# Nanobody design against a bacterial GIY-YIG domain-containing protein

The target is a bacterial protein containing a GIY-YIG domain, and the sequence shown may be only one domain of it.

Target sequence: MVIGTHKVTLPPSMLQRGFWLYAWRVIAPDVQELVYVGRTGDNSSPNASPAYIRMGQHLGSAETQNALRKHLVNRGIPPETCQSFDLVAHGPIYPEVEKPENFSHEDQLLRKQLMEKHIPLRDIVGAMEKQLAEDLGKAGYTLLNTVKWRHKVDPELWKPIRAAFAEHFPRLKEVVDVR

The binder is a 126-residue nanobody, numbered sequentially along its chain.

Starting design: QVQLVESGGGPVEAGGSLRLSCAASGRSASLRNMAWFRQAPGKEREFLSVLYGPSTTTSIADSVKGRFTMSRDPAKITVYLQMNGLKPEDTAVYYCAAIPPAFIPSSYRPEDVSDWGQGTQVTVSS

A model of the two together, with the target as the first chain:
Amino acid sequence: MVIGTHKVTLPPSMLQRGFWLYAWRVIAPDVQELVYVGRTGDNSSPNASPAYIRMGQHLGSAETQNALRKHLVNRGIPPETCQSFDLVAHGPIYPEVEKPENFSHEDQLLRKQLMEKHIPLRDIVGAMEKQLAEDLGKAGYTLLNTVKWRHKVDPELWKPIRAAFAEHFPRLKEVVDVR
Amino acid sequence: QVQLVESGGGPVEAGGSLRLSCAASGRSASLRNMAWFRQAPGKEREFLSVLYGPSTTTSIADSVKGRFTMSRDPAKITVYLQMNGLKPEDTAVYYCAAIPPAFIPSSYRPEDVSDWGQGTQVTVSS
Repeated sequence: MVIGTHKVTLPPSMLQRGFWLYAWRVIAPDVQELVYVGRTGDNSSPNASPAYIRMGQHLGSAETQNALRKHLVNRGIPPETCQSFDLVAHGPIYPEVEKPENFSHEDQLLRKQLMEKHIPLRDIVGAMEKQLAEDLGKAGYTLLNTVKWRHKVDPELWKPIRAAFAEHFPRLKEVVDVR
Repeated sequence: QVQLVESGGGPVEAGGSLRLSCAASGRSASLRNMAWFRQAPGKEREFLSVLYGPSTTTSIADSVKGRFTMSRDPAKITVYLQMNGLKPEDTAVYYCAAIPPAFIPSSYRPEDVSDWGQGTQVTVSS
């Protein structure tokens, strides 16, 4: 039985709320490398959580939040048998939209106005999420998830962010970037 | 490469107002974070404000909060800096800047800027 003191160290910048792009690297029990791509920035609310919150959500027991666990289980891989989980997160790319001090949850007009500011940012980062997943797949990584999104990435915004992920996913350097 | 052209500078009396404009052009100009900096004689460039990507979300430096506001024409690639209650210490060359949307610091530095405009002079007289 393993005696269970474990340390996790977070840089303070990972506490910032906003739109993050991230990829999980999972080493399965048979040493297969598996990848999962995601982002922060809710689809249907004007909230954009820090990326580190995904560490608890994706591997936890809440079925509405635990997509990484579900993907592993669907492949016959209990997450607790994996060798490691690395989260590579970049951001925040944009801040969470600012809520006024007098915000009320019942104010549907204000909520709509916040969503109008949120959606353009969400859509830009969603396009990057899709592009990251596609590029990782083209580079030969095994993806656990499929990312569908209707907006195309802006190549000039994407290029430096892609380069940051390539430092942690080196096979990306051998795949042609979008033009 | 984003090309930036500032306008709207000039002389103004203390207590007065000016609105600076920055026309951005080039690939993906509307998706960049757009910022204003200023440089007073003999001083380093000072961050004033940023507008994040295509949104209306802005951040303003404490030194000018309440007097300066940043905005964008909803239909255009032009960003504005509205300067009210101008003081002689606001005399500076004002620069428009483009910043890649990759991180959000407490204050942006000149080293964070990917593209600068040529600057526009604001001179506030007593």

The target's site centres on a stretch from His90 to Val97, flanked by a helical patch around Leu121 and another around Leu157, next to the acidic Asp154 and Glu156.

Structures and the effect of every substitution are inferred from computer prediction, not measured. Each candidate is made from the running best, initially the starting design, and compared with it.

## Tyrosine in place of Pro101

In CDR3, Pro101 rests against the target's Tyr94 and Leu157. Predicted affinity is lower with the substitution. The tyrosine makes no lasting contact, suggesting that proline's compact, rigid ring fits this spot better.

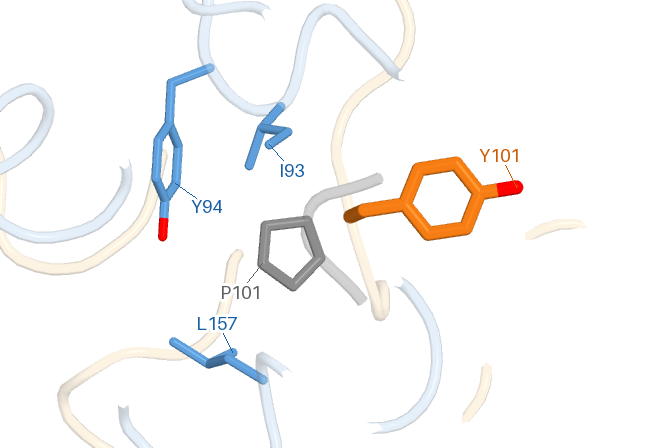
Tyrosine in place of Pro101 near the target's Tyr94 and Leu157, with the old side chain gray, the new one orange and target residues blue. Only one of the repeated predictions is pictured each time, with dashes for its possible hydrogen bonds; the text counts only contacts that most of the models share.

## Phenylalanine in place of Ser28, asparagine in place of Arg32, arginine in place of Ser55

Ser28 hydrogen-bonds to the target's Asp154, Arg32 forms a salt bridge with its Glu156, and Ser55 lies against its Leu121. Predicted affinity is far lower, and the nanobody cannot be placed reliably. Losing two polar links to the acidic patch may contribute.

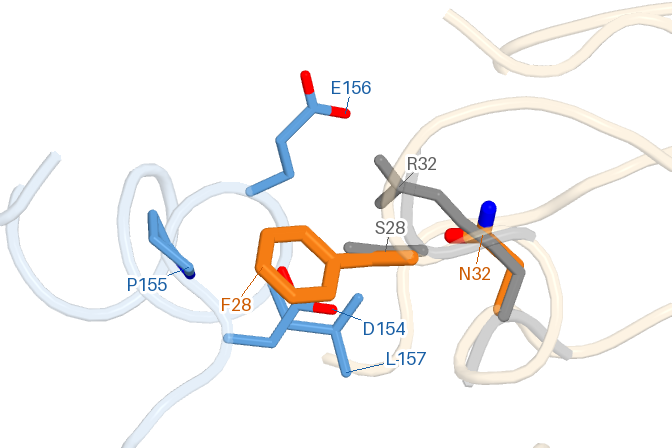
Phenylalanine in place of Ser28 and asparagine in place of Arg32, overlaid on the earlier pose near the target's Asp154 and Glu156.

## Leucine in place of Tyr52, tyrosine in place of Thr57

Both original CDR2 residues touch the target's Pro95. This candidate has much lower predicted affinity and an uncertain pose. Leucine may miss the ring-on-proline packing, or the new tyrosine may be too bulky.

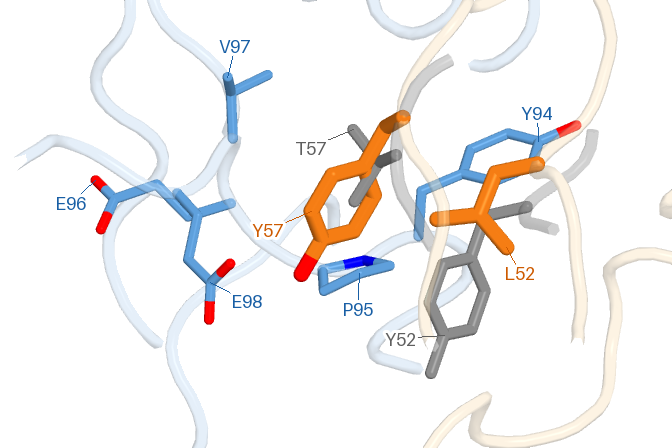
Leucine in place of Tyr52 and tyrosine in place of Thr57, near the target's Pro95 and Val97.

## Tyrosine in place of Arg27, glutamate in place of Thr56

Arg27 lies along the target's Glu156 and forms a salt bridge with it, while Thr56 grazes the target's Lys117. The pair leaves predicted affinity far lower, with no dependable pose. Removing a positive charge near the acidic patch is one possible cause.

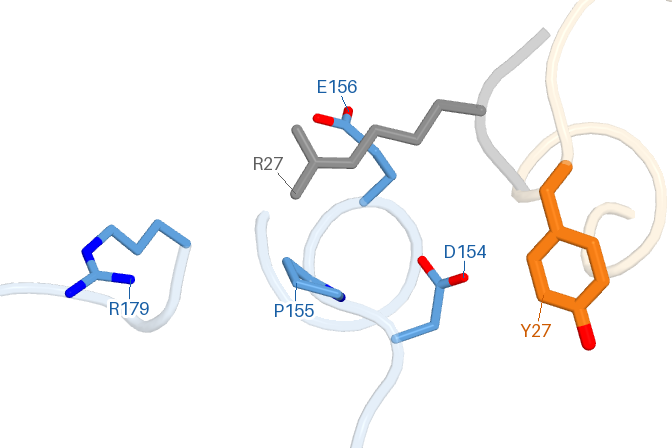
Tyrosine in place of Arg27, near the target's Asp154 and Glu156.

## Threonine in place of Gly53

Gly53 only brushes the target's Tyr94. With this single change, predicted affinity is much lower and the pose is unresolved. CDR2 probably needs glycine's small size or backbone freedom here.

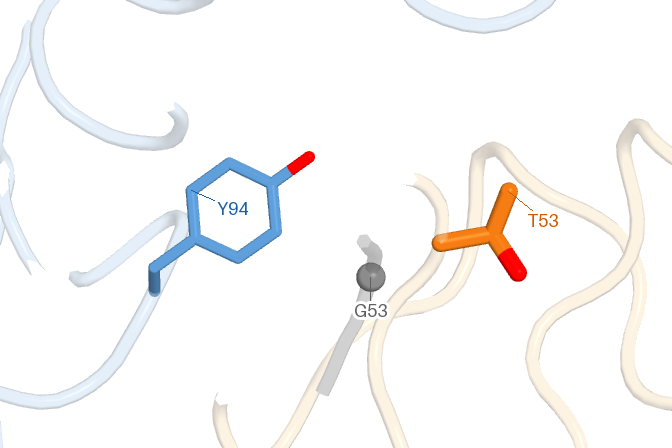
Threonine in place of Gly53, beside the target's Tyr94.

## Serine in place of Arg32, aspartate in place of Thr56, threonine in place of Phe103

Arg32 pairs with the target's Glu156, while Thr56 and Phe103 lightly touch its Lys117 and Pro92, respectively. Predicted affinity is far lower, and no trustworthy complex emerges. The lost salt bridge could matter, but its effect is not isolated.

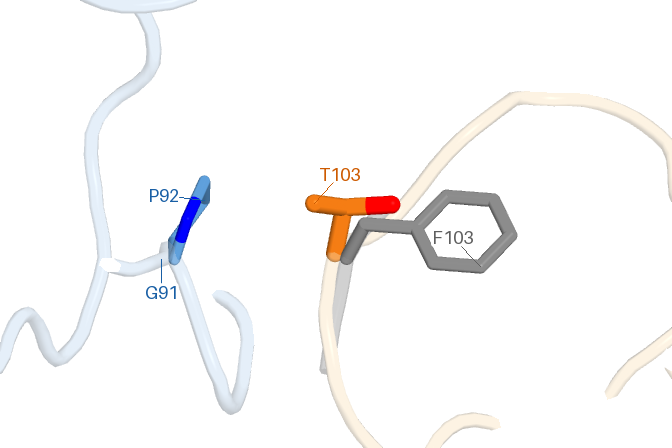
Threonine in place of Phe103, near the target's Gly91 and Pro92.

## Phenylalanine in place of Leu31, arginine in place of Tyr52

Leu31 sits against the target's Asp154 and Leu157, with a backbone hydrogen bond to its Tyr94. Tyr52 covers the target's Pro95. The result is much lower predicted affinity and an unreliable pose. Charged arginine may be a poor partner for the nonpolar proline.

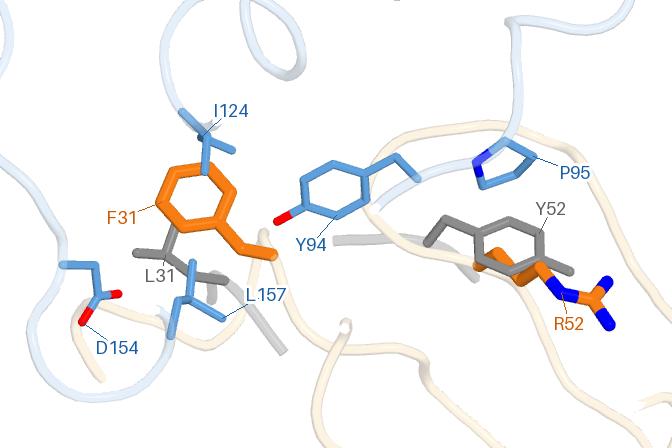
Phenylalanine in place of Leu31 and arginine in place of Tyr52, near the target's Tyr94, Pro95 and Leu157.

## Asparagine in place of Arg27

This substitution removes the side chain that lies along the target's Glu156 and pairs with its charge. Predicted affinity is lower, and the placement is doubtful. Short, neutral asparagine cannot form the salt bridge, which seems to matter in this background.

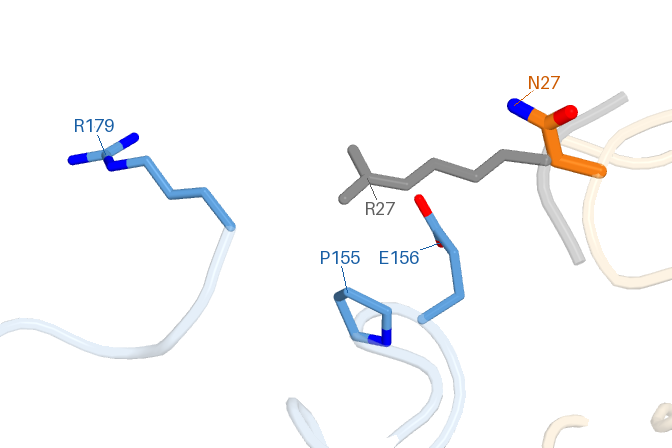
Asparagine in place of Arg27, near the target's Glu156.

## Glutamate in place of Tyr52, serine in place of Gly53, serine in place of Ile104

Tyr52 touches the target's Pro95, Gly53 skims its Tyr94, and Ile104 nestles against both of these and Pro92. Predicted affinity comes out far lower, without a credible pose. Polar side chains probably suit these ring surfaces poorly, and the glycine is lost too.

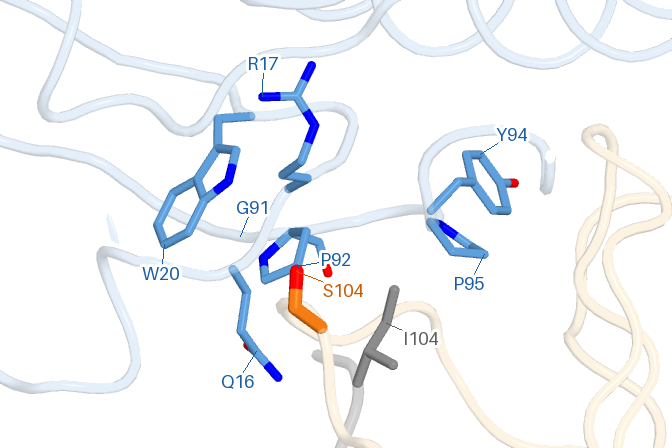
Serine in place of Ile104, overlaid on the earlier pose near the target's Pro92, Tyr94 and Pro95.

## Glycine in place of Ser30, tyrosine in place of Phe103

Ser30 has no persistent target contact, and Phe103 grazes the target's Pro92. Predicted affinity is higher, making this candidate the running best.

Gly30 still makes no steady contact, and Tyr103 only brushes the target's Gly91 and Pro92. Elsewhere, Ser55 gains a hydrogen bond to the backbone of the target's Lys117, Ile104 gains a backbone-to-backbone bond with its Pro92, and Pro54 leaves its Leu121. The benefit may be indirect, through a resettling of the loops.

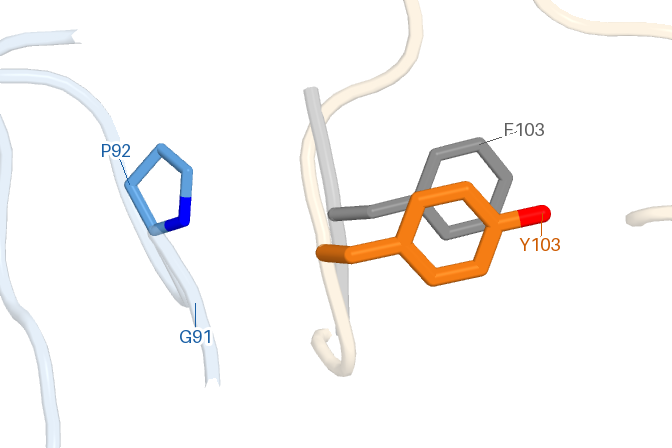
Tyrosine in place of Phe103, near the target's Gly91 and Pro92.

## Asparagine in place of Arg27, tryptophan in place of Leu31

Arg27 still pairs with the target's Glu156, and Leu31 now touches its Ile124, Asp154 and Leu157. Predicted affinity is about the same, so the running best stays.

Asn27 only grazes the target's Asp154. Trp31 hydrogen-bonds to that residue, packs against it and Leu157, and bonds through its backbone to the target's Tyr94. Pro54 regains the target's Leu121 and Ile104 bonds to its Gln16, but Ser28's hydrogen bond and both newly gained ones disappear. Gains and losses apparently cancel, and Arg27 is dispensable in this combination.

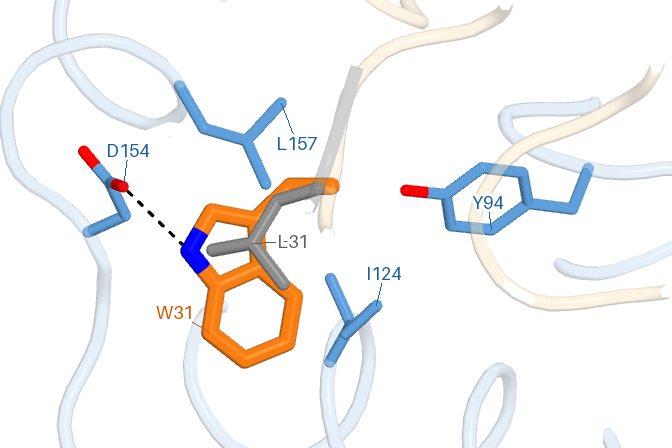
Tryptophan in place of Leu31, near the target's Tyr94, Asp154 and Leu157.

## Tyrosine in place of Arg32, isoleucine in place of Thr57, valine in place of Ile104

Arg32 bridges to the target's Glu156, Thr57 skims its Pro95 and Val97, and Ile104 lies along its Pro92 to Pro95, bonding to the Pro92 backbone. Together the substitutions give far higher predicted affinity, and all are carried forward.

Tyr32 hydrogen-bonds to the target's Glu156 and packs against its Leu157. Ile57 meets the target's Val97 and Lys117. Val104 keeps the Pro92 bond, still touches Pro92 and Tyr94, and adds a backbone bond to the target's Gln16. Tyr52 now also reaches the target's Tyr94. Added nonpolar packing with polar links preserved is a plausible reason, though no one substitution can be credited.

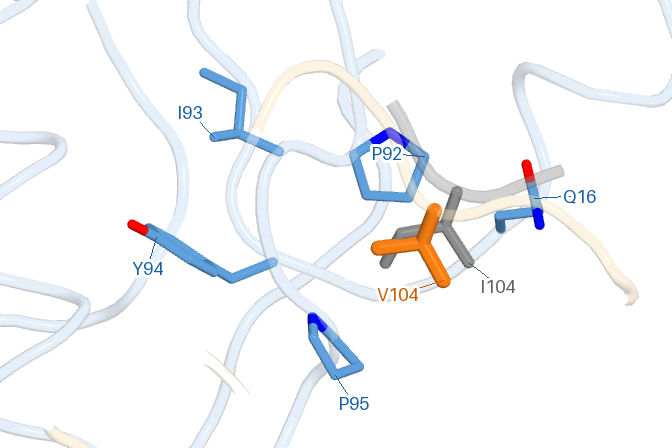
Valine in place of Ile104, near the target's Gln16, Pro92 and Tyr94.

## Asparagine in place of Ser55

Ser55 bonds to the backbone of the target's Lys117 and rests on its Leu121. Predicted affinity is far lower after the change. Asn55 scarcely reaches either, while Tyr52, Pro54 and Ile57 lose the target's Tyr94, Pro120 and Lys117, respectively. The larger side chain probably pushes CDR2 out of position.

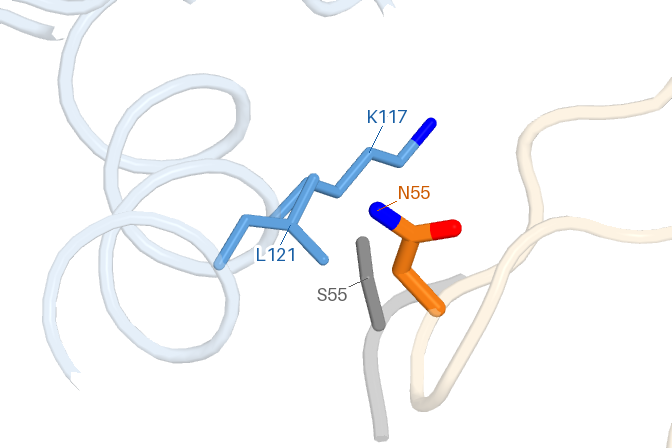
Asparagine in place of Ser55, near the target's Lys117 and Leu121.

## Proline in place of Ser28, arginine in place of Tyr32

Ser28 bonds to the target's Asp154, and Tyr32 engages its Glu156 and Leu157. Much lower predicted affinity follows, with no settled pose. Proline lacks serine's hydroxyl and may distort CDR1, while returning to arginine probably gives up the tyrosine's packing.

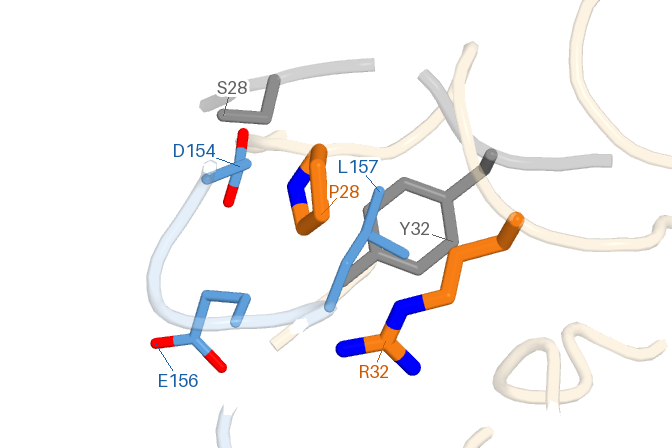
Proline in place of Ser28 and arginine in place of Tyr32, near the target's Asp154, Glu156 and Leu157.

## Serine in place of Tyr52

Tyr52 lies against the target's Tyr94 and Pro95. On its own, this substitution makes predicted affinity far lower and leaves the pose uncertain. The aromatic ring appears to be an anchor, consistent with the earlier replacements here.

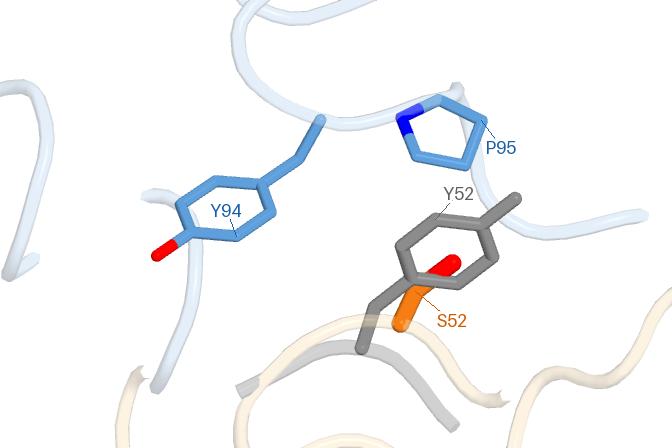
Serine in place of Tyr52, near the target's Tyr94 and Pro95.

## Phenylalanine in place of Ala102

Ala102 contributes only a backbone hydrogen bond to the target's His90. With phenylalanine, predicted affinity is higher, and this becomes the running best. The bond persists, and the ring settles against the target's His90, Pro160, Ile161 and Ala164. It likely fills a largely nonpolar hollow that alanine cannot reach.

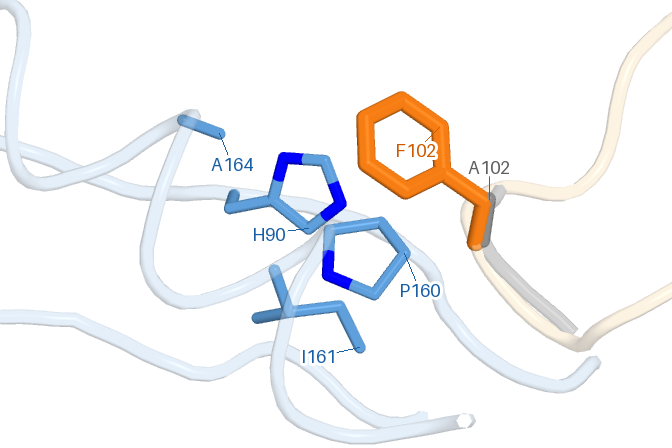
Phenylalanine in place of Ala102, near the target's His90, Pro160, Ile161 and Ala164.

## Isoleucine in place of Tyr52, tryptophan in place of Pro54, valine in place of Pro100

Tyr52 covers the target's Tyr94 and Pro95, Pro54 meets its Pro120 and Ile124, and Pro100 brushes its Leu157. Predicted affinity is much lower, and the complex cannot be modelled with confidence. Losing Tyr52 may suffice, although removing two prolines could also reshape the loops.

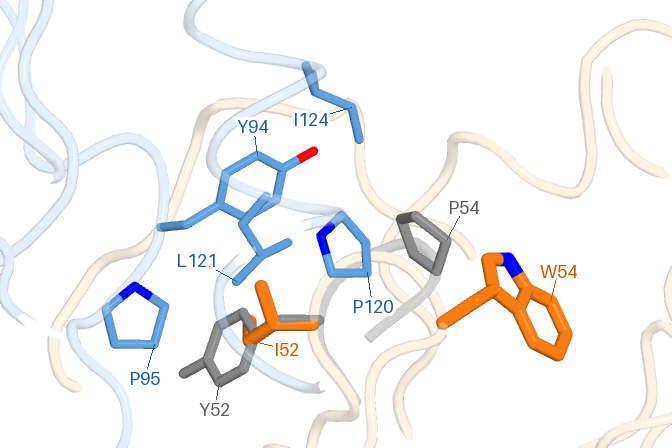
Isoleucine in place of Tyr52 and tryptophan in place of Pro54, overlaid on the earlier pose near the target's Tyr94, Pro95 and Pro120.

## The final design

The best design differs from the start by Gly30, Tyr32, Ile57, Phe102, Tyr103 and Val104. Its predicted affinity is far higher, and its interface is modelled with confidence.

Final sequence: QVQLVESGGGPVEAGGSLRLSCAASGRSAGLYNMAWFRQAPGKEREFLSVLYGPSTITSIADSVKGRFTMSRDPAKITVYLQMNGLKPEDTAVYYCAAIPPFYVPSSYRPEDVSDWGQGTQVTVSS

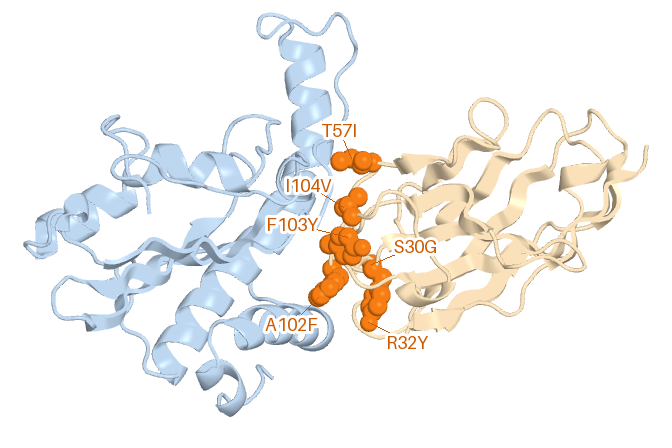
The whole final complex, with the target pale blue, the binder pale orange and side chains that differ from the start as orange spheres.

## What this target wants from a binder

The predictions favor close packing around the target's Pro92, Tyr94 and Pro95, supplied by the binder's aromatic Tyr52, compact Pro101 and branched Val104. They also favor a large nonpolar ring at binder position 102, reaching the target's Pro160, Ile161 and Ala164.

At the acidic patch, the favored design uses hydroxyls: Ser28 for the target's Asp154 and Tyr32 for its Glu156, with Leu31 and Tyr32 covering its Leu157. Along the other helix, it uses Pro54, a small Ser55 and a nonpolar Ile57. Support for Ser28, Tyr32, Pro54, Ile57 and Val104 comes only from contacts and combined substitutions.

The predictions argue against replacing Tyr52, adding bulk at Gly53, Ser55 or Pro101, and removing polar links to the acidic patch without providing other contacts.